# Reading a nanobody's interface with HypA

The starting design is a nanobody that lays its CDR3 loop along a strand and against a helix of its target, the hydrogenase maturation factor HypA from Azospirillum. All structures and outcomes here are computed, so any gain or loss in binding is a prediction and has not been measured.

Target sequence: MHELSLCERLLDLLQEESRRHAFRRVTRIRLAVGQFACVDPDALRFAFDVVRRDTLADGAAVDIVQPPGLVWCDDCACEREVPSRLACCPTCGGQRLSPRGGDDLTLVELEVV

Starting nanobody: QVQLQESGGGLVQAGGSLRLSCAASRSISDVIGTNWYRQPPGMQRELVATILSSGRTFYADSVKGRFTISRDRARNTVYLQMNSLKPEDTGVYYCNAWLDLPGPIEFKSYWGQGTQVTVSS

Residues are numbered sequentially along each chain, without an antibody numbering scheme. In CDR3, Ile105, Phe107 and Ser109 form backbone hydrogen bonds with target Leu107, Leu105 and Asp103, respectively. CDR1 and CDR2 meet the target's N-terminal region, while framework residues Tyr37, Arg45 and Trp111 gather around target Cys38. Each mutant is built on the baseline, the best design so far, and compared with it.

## CDR3 and its neighboring loops

Binder Val31 in CDR1 makes no lasting target contact, while Trp98 in CDR3 nestles among target Leu6, Ala37, Val39, Asp104 and Leu105. What do the swaps V31F and W98L do together?

Prediction: The mutant underperforms badly in silico and is dropped. It cannot be placed reliably on HypA. Losing the broad tryptophan ring is a plausible cause, but this pair cannot separate the swaps.

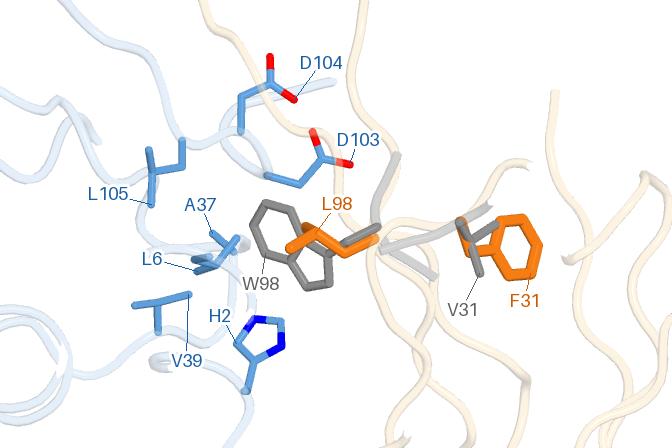
V31F and W98L, with old side chains gray, new ones orange and target residues, including Leu6, Val39 and Leu105, blue. Only one of the repeated predictions is pictured each time, with dashes for its possible hydrogen bonds; some don't hold up in repeat predictions, and the text doesn't count them.

Binder Phe58 in CDR2 only grazes target Met1. How does F58E fare?

Prediction: The swap is predicted to be harmless but no improvement, so the baseline stays. Glu58 rests against Met1 and hydrogen-bonds to its backbone, perhaps just repaying the cost of partly shielding a charge from water.

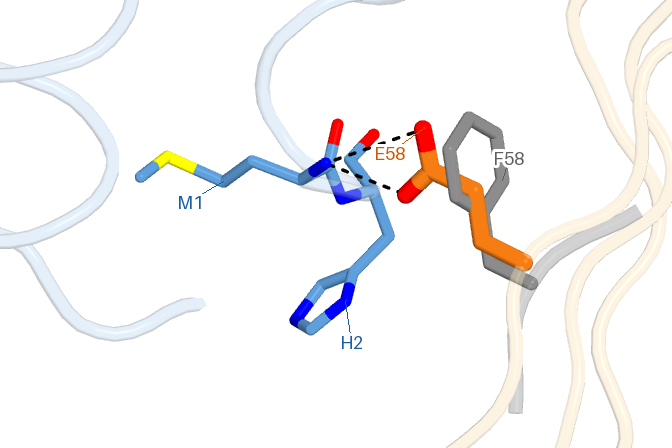
F58E beside target Met1 and His2.

Binder Ile105 in CDR3 touches target Leu10, Leu13, Leu14 and Leu107. What follows from I105T?

Prediction: This mutant is far inferior by the score and is set aside, with no dependable binding mode. Threonine is branched like isoleucine, but is probably too small and polar for a patch of leucines.

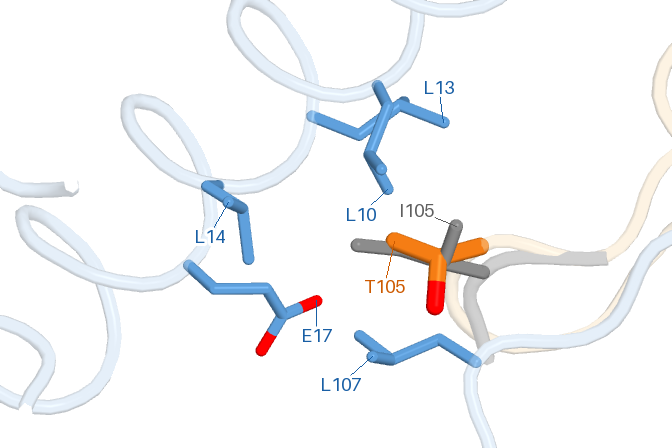
I105T with target Leu10, Leu13, Leu14 and Leu107.

Binder Asp100 in CDR3 forms a salt bridge with target Arg9. What is the effect of D100N?

Prediction: The swap is predicted to be very harmful, and Asp100 stays. The complex becomes uncertain. Since asparagine keeps the shape but removes the charge, attraction to Arg9 appears important.

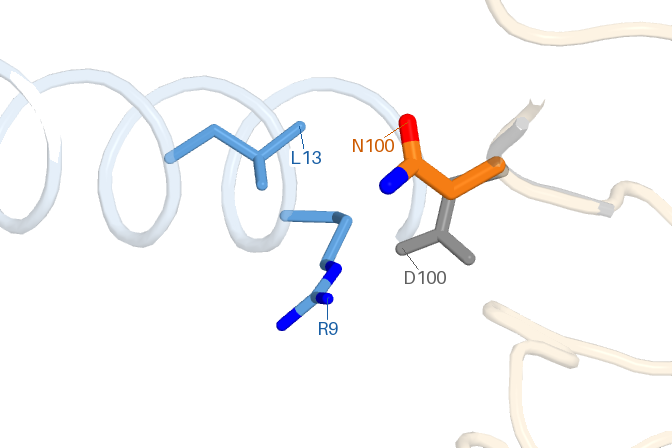
D100N near target Arg9 and Leu13.

Binder Trp98 reaches from target Leu6 to Val39 and Leu105. What happens with W98L alone?

Prediction: It underperforms by a wide margin in silico and is discarded. No reliable placement emerges, so this swap is damaging even without V31F. Leucine probably cannot fill the space that the indole ring spans.

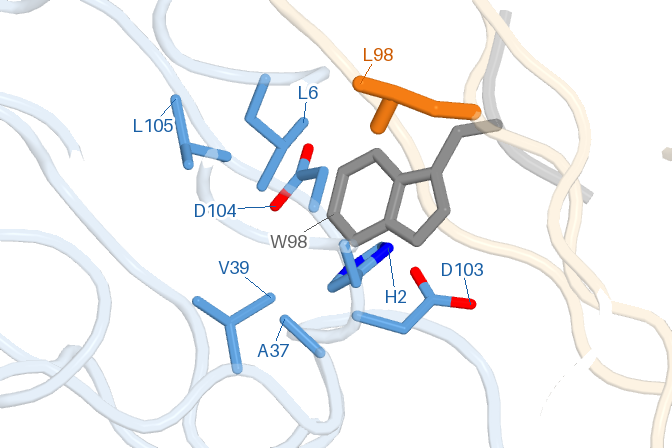
W98L among target Leu6, Ala37, Val39 and Leu105.

## CDR2 beside the target helix

Binder Leu52 in CDR2 leans against target Ser5. How does L52F compare with the baseline?

Prediction: The mutant is much inferior by the score and is not kept. Its position on HypA is unresolved, possibly because a rigid aromatic ring crowds the helix.

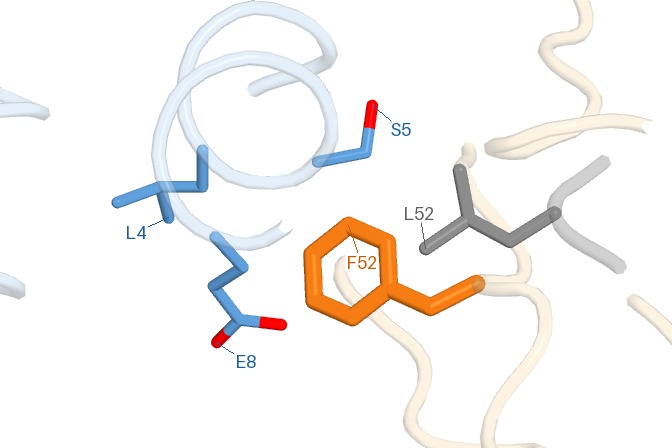
L52F with target Leu4, Ser5 and Glu8.

What if the same leucine, against target Ser5, undergoes L52S?

Prediction: This mutant outperforms the baseline in silico and replaces it. Ser52 only brushes Ser5, but binder Thr50 now meets target His2, and binder Arg56 forms a salt bridge with target Glu8. Binder Ser109 trades packing against target Asp103 for another hydrogen bond to its backbone, and binder Ile105 loses touch with target Leu14. The smaller side chain may let CDR2 settle closer.

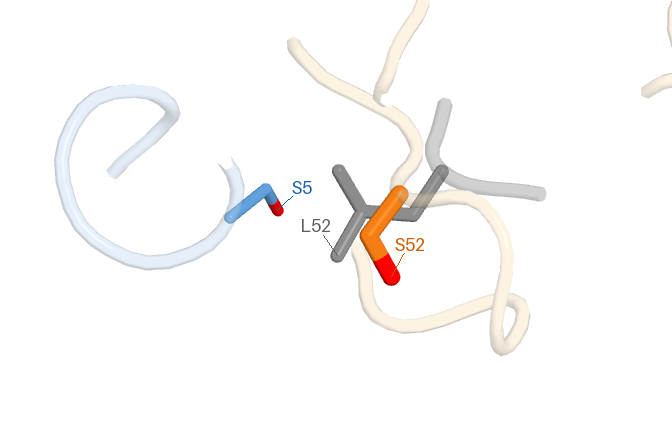
L52S next to target Ser5.

## The N-terminus and the hydrophobic face

Binder Phe58 now rests on target Met1, while Phe107 in CDR3 sits among target Leu6, Arg9, Leu10, Leu13 and Leu105. What comes of pairing F58L with F107Y?

Prediction: The pair is predicted to be very harmful, and neither swap is kept. With no trustworthy complex to inspect, the loss cannot be assigned to either the smaller residue at 58 or the added hydroxyl at 107.

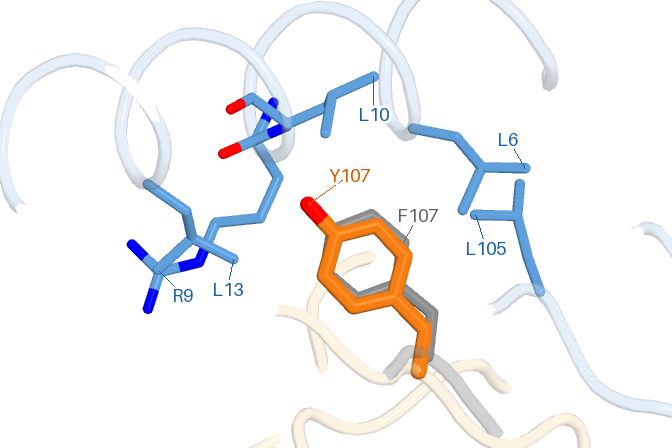
F107Y with target Leu6, Arg9, Leu10, Leu13 and Leu105.

In CDR2, Thr50 touches target His2 and Arg56 pairs with target Glu8. Where do T50N and R56M leave the design?

Prediction: It is about level by the score, and the baseline stands. Asn50 still touches His2, but Met56 has no stable partner, and the bond between the backbones of binder Ser109 and target Asp103 disappears. The salt bridge seems dispensable, unless Asn50 compensates.

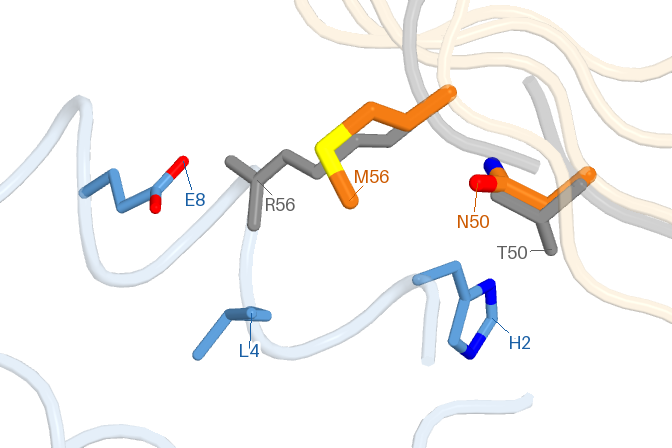
T50N and R56M with target His2, Leu4 and Glu8.

Binder Trp98 fills the space beside target Leu6, Ala37, Val39 and Leu105. How does W98M perform?

Prediction: It underperforms severely in silico, so tryptophan remains. The nanobody has no well-defined seat on the target. As with leucine, being hydrophobic seems insufficient without a large, flat ring.

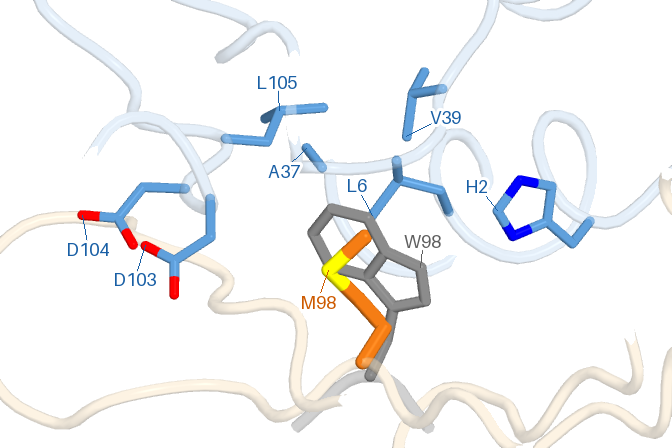
W98M among target Leu6, Ala37, Val39 and Leu105.

Binder Phe58 lies against target Met1. What does F58L do by itself?

Prediction: The swap is predicted to be harmful, though less so than when paired with F107Y, and is left out. Leu58 still touches Met1, so the contacts do not explain the decline.

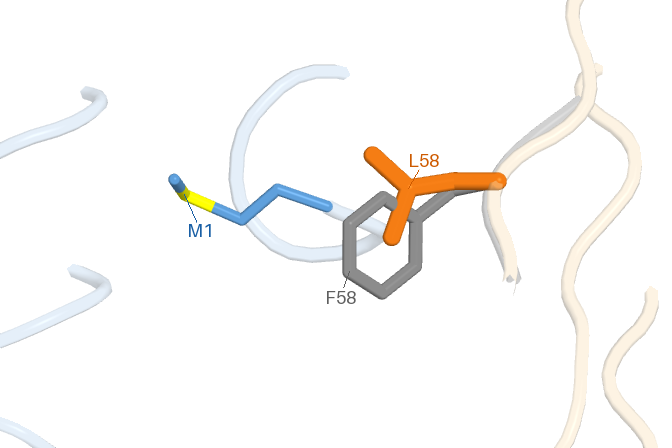
F58L beside target Met1.

Binder Asp100 pairs its charge with target Arg9. What results from D100E?

Prediction: The mutant roughly ties in silico, and Asp100 is retained. Glu100 preserves the salt bridge and also reaches target Leu13. Set beside D100N, this suggests that charge matters more here than length.

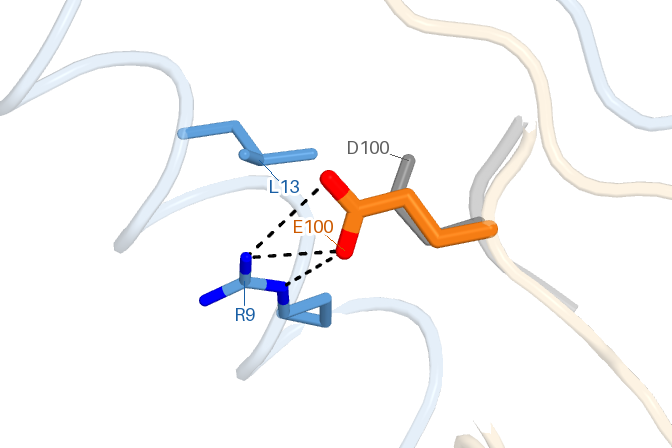
D100E near target Arg9 and Leu13.

Binder Ser52 skims target Ser5, and binder Ile105 contacts target Leu10, Leu13 and Leu107. How do S52H and I105T fare together?

Prediction: The mutant is far inferior by the score and is dropped. His52 presses against Ser5. Thr105 keeps its backbone bond but loses Leu10, and binder Ser109 loses its backbone pairing with target Asp103. The earlier I105T result makes threonine a likely cause, though histidine's bulk may contribute.

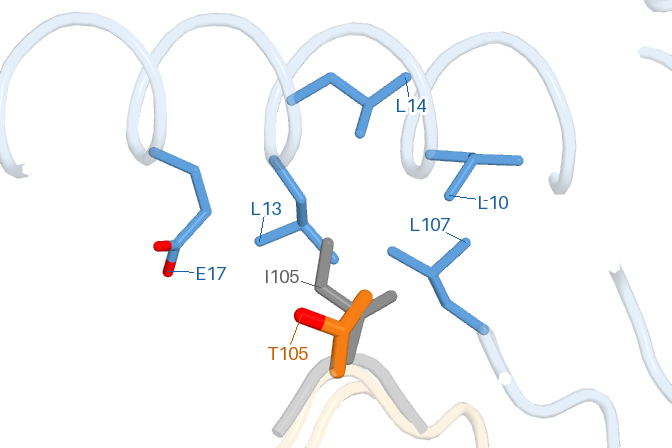
I105T with target Leu10, Leu13 and Leu107.

Binder Phe107 is surrounded by target Leu6, Arg9, Leu10, Leu13 and Leu105. What does F107Y do alone?

Prediction: It is predicted to be very harmful, and phenylalanine stays. No convincing complex forms in the model. The added hydroxyl probably finds neither room nor a hydrogen-bond partner among the leucines.

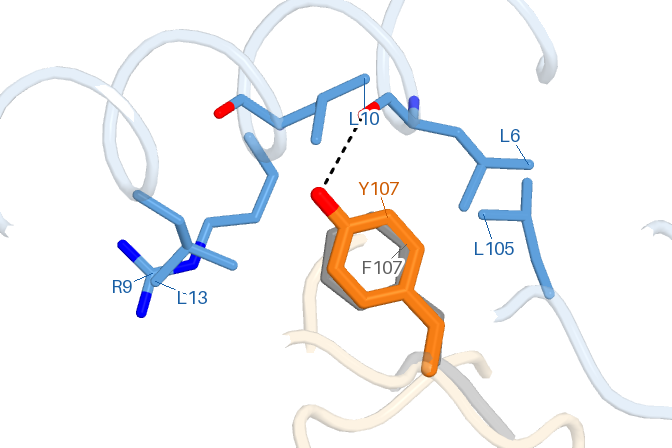
F107Y amid target Leu6, Leu10, Leu13 and Leu105.

## Around target His2, the helix and the strand

Binder Gly33 in CDR1 has no persistent contact with HypA. What changes with G33N?

Prediction: The mutant is superior by the score and becomes the baseline, carrying L52S with it. Asn33 hydrogen-bonds to target Ser5 and the backbone of target His2. Its amide likely anchors CDR1 to polar groups that glycine cannot reach.

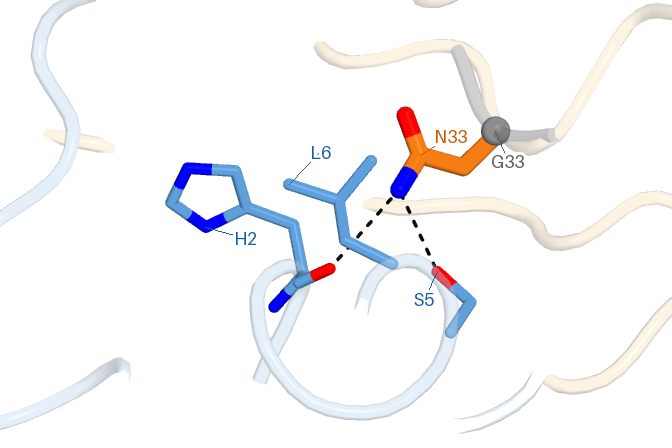
G33N with target His2, Ser5 and Leu6.

In this baseline, binder Asn35 in CDR1 touches target His2, and binder Phe107 still meets target Arg9 and the nearby leucines. What is the outcome of N35H with F107I?

Prediction: The pair underperforms heavily in silico and is rejected. Its docking is too uncertain to read. Isoleucine may underfill the ring's space, or histidine may crowd His2, but neither swap is tested alone.

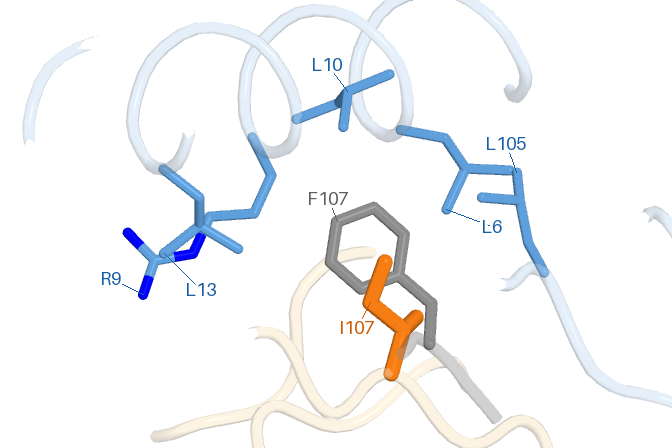
F107I, overlaid on the earlier design's pose, with target Leu6, Leu10, Leu13 and Leu105.

Binder Thr50 contacts target His2, while Ser109 in CDR3 holds the backbone of target Asp103 through both its own backbone and its hydroxyl. What do T50S and S109A bring?

Prediction: Together they are predicted to be helpful, and both join the baseline. Ser50 still touches His2, and Ala109 keeps the backbone pairing despite lacking the hydroxyl. No new contact explains the gain, and neither swap can take sole credit.

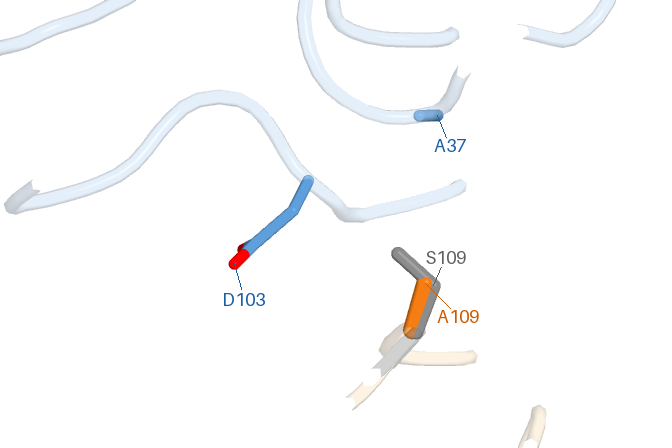
S109A near target Ala37 and Asp103.

In CDR1, Ile32 lies against target Ser5, Leu6 and Arg9, and Asn35 against target His2. How does I32W with N35H compare?

Prediction: This mutant is greatly inferior by the score, so the baseline holds. It has no settled orientation on HypA. Both swaps add bulk, and either could obstruct a close fit.

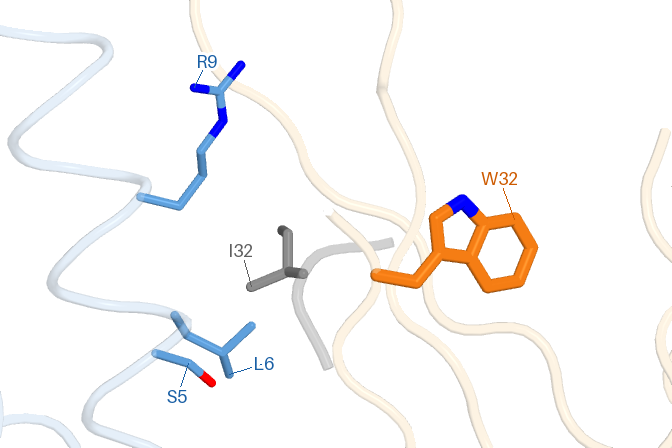
I32W, overlaid on the earlier design's pose, with target Ser5, Leu6 and Arg9.

Binder Ile32 sits beside target Ser5, Leu6 and Arg9. What does I32D do there?

Prediction: The swap is predicted to be very harmful and is not adopted. No credible placement is found. Although Arg9 offers an opposite charge, losing nonpolar contact and burying a carboxylate near Leu6 probably cost more.

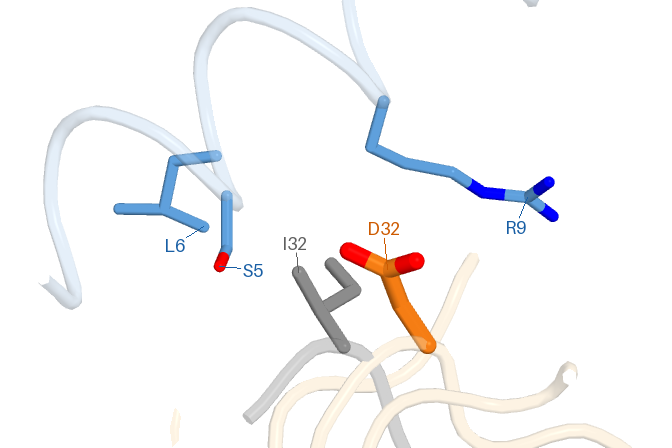
I32D with target Ser5, Leu6 and Arg9.

## The interface as a whole

The best design combines G33N, T50S, L52S and S109A. It far outperforms the starting nanobody in silico, and its interface is modelled with confidence.

Final nanobody: QVQLQESGGGLVQAGGSLRLSCAASRSISDVINTNWYRQPPGMQRELVASISSSGRTFYADSVKGRFTISRDRARNTVYLQMNSLKPEDTGVYYCNAWLDLPGPIEFKAYWGQGTQVTVSS

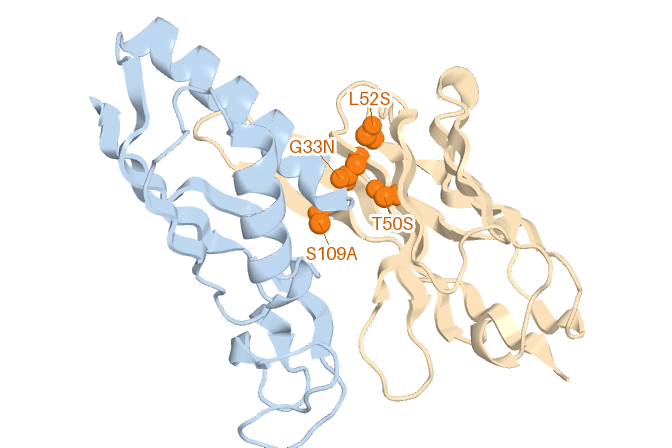
The whole final complex, with HypA pale blue, the nanobody pale orange and side chains that differ from the start as orange spheres.

The predictions favor a binder whose CDR3 pairs its backbone with the target from Asp103 to Leu107 and fills the adjoining hydrophobic surface. On the binder, that means a broad tryptophan ring at 98, a nonpolar isoleucine at 105 and a plain phenyl ring at 107. A negative charge at 100, either aspartate or glutamate, meets target Arg9.

Near the target's N-terminus, the predictions favor hydrophobic Ile32 and hydrogen-bonding Asn33 in CDR1, with a small residue at 52 in CDR2. Binder Ser50 and Ala109 are favored as a pair. Binder position 56 appears more forgiving, and 58 accepts glutamate, though leucine is disfavored.

The changes to avoid in the binder, by these predictions, are shrinking Trp98, neutralizing Asp100, placing a bulky ring at 52, and adding polar groups at 32, 105 or 107, where the side chains face the target's leucines.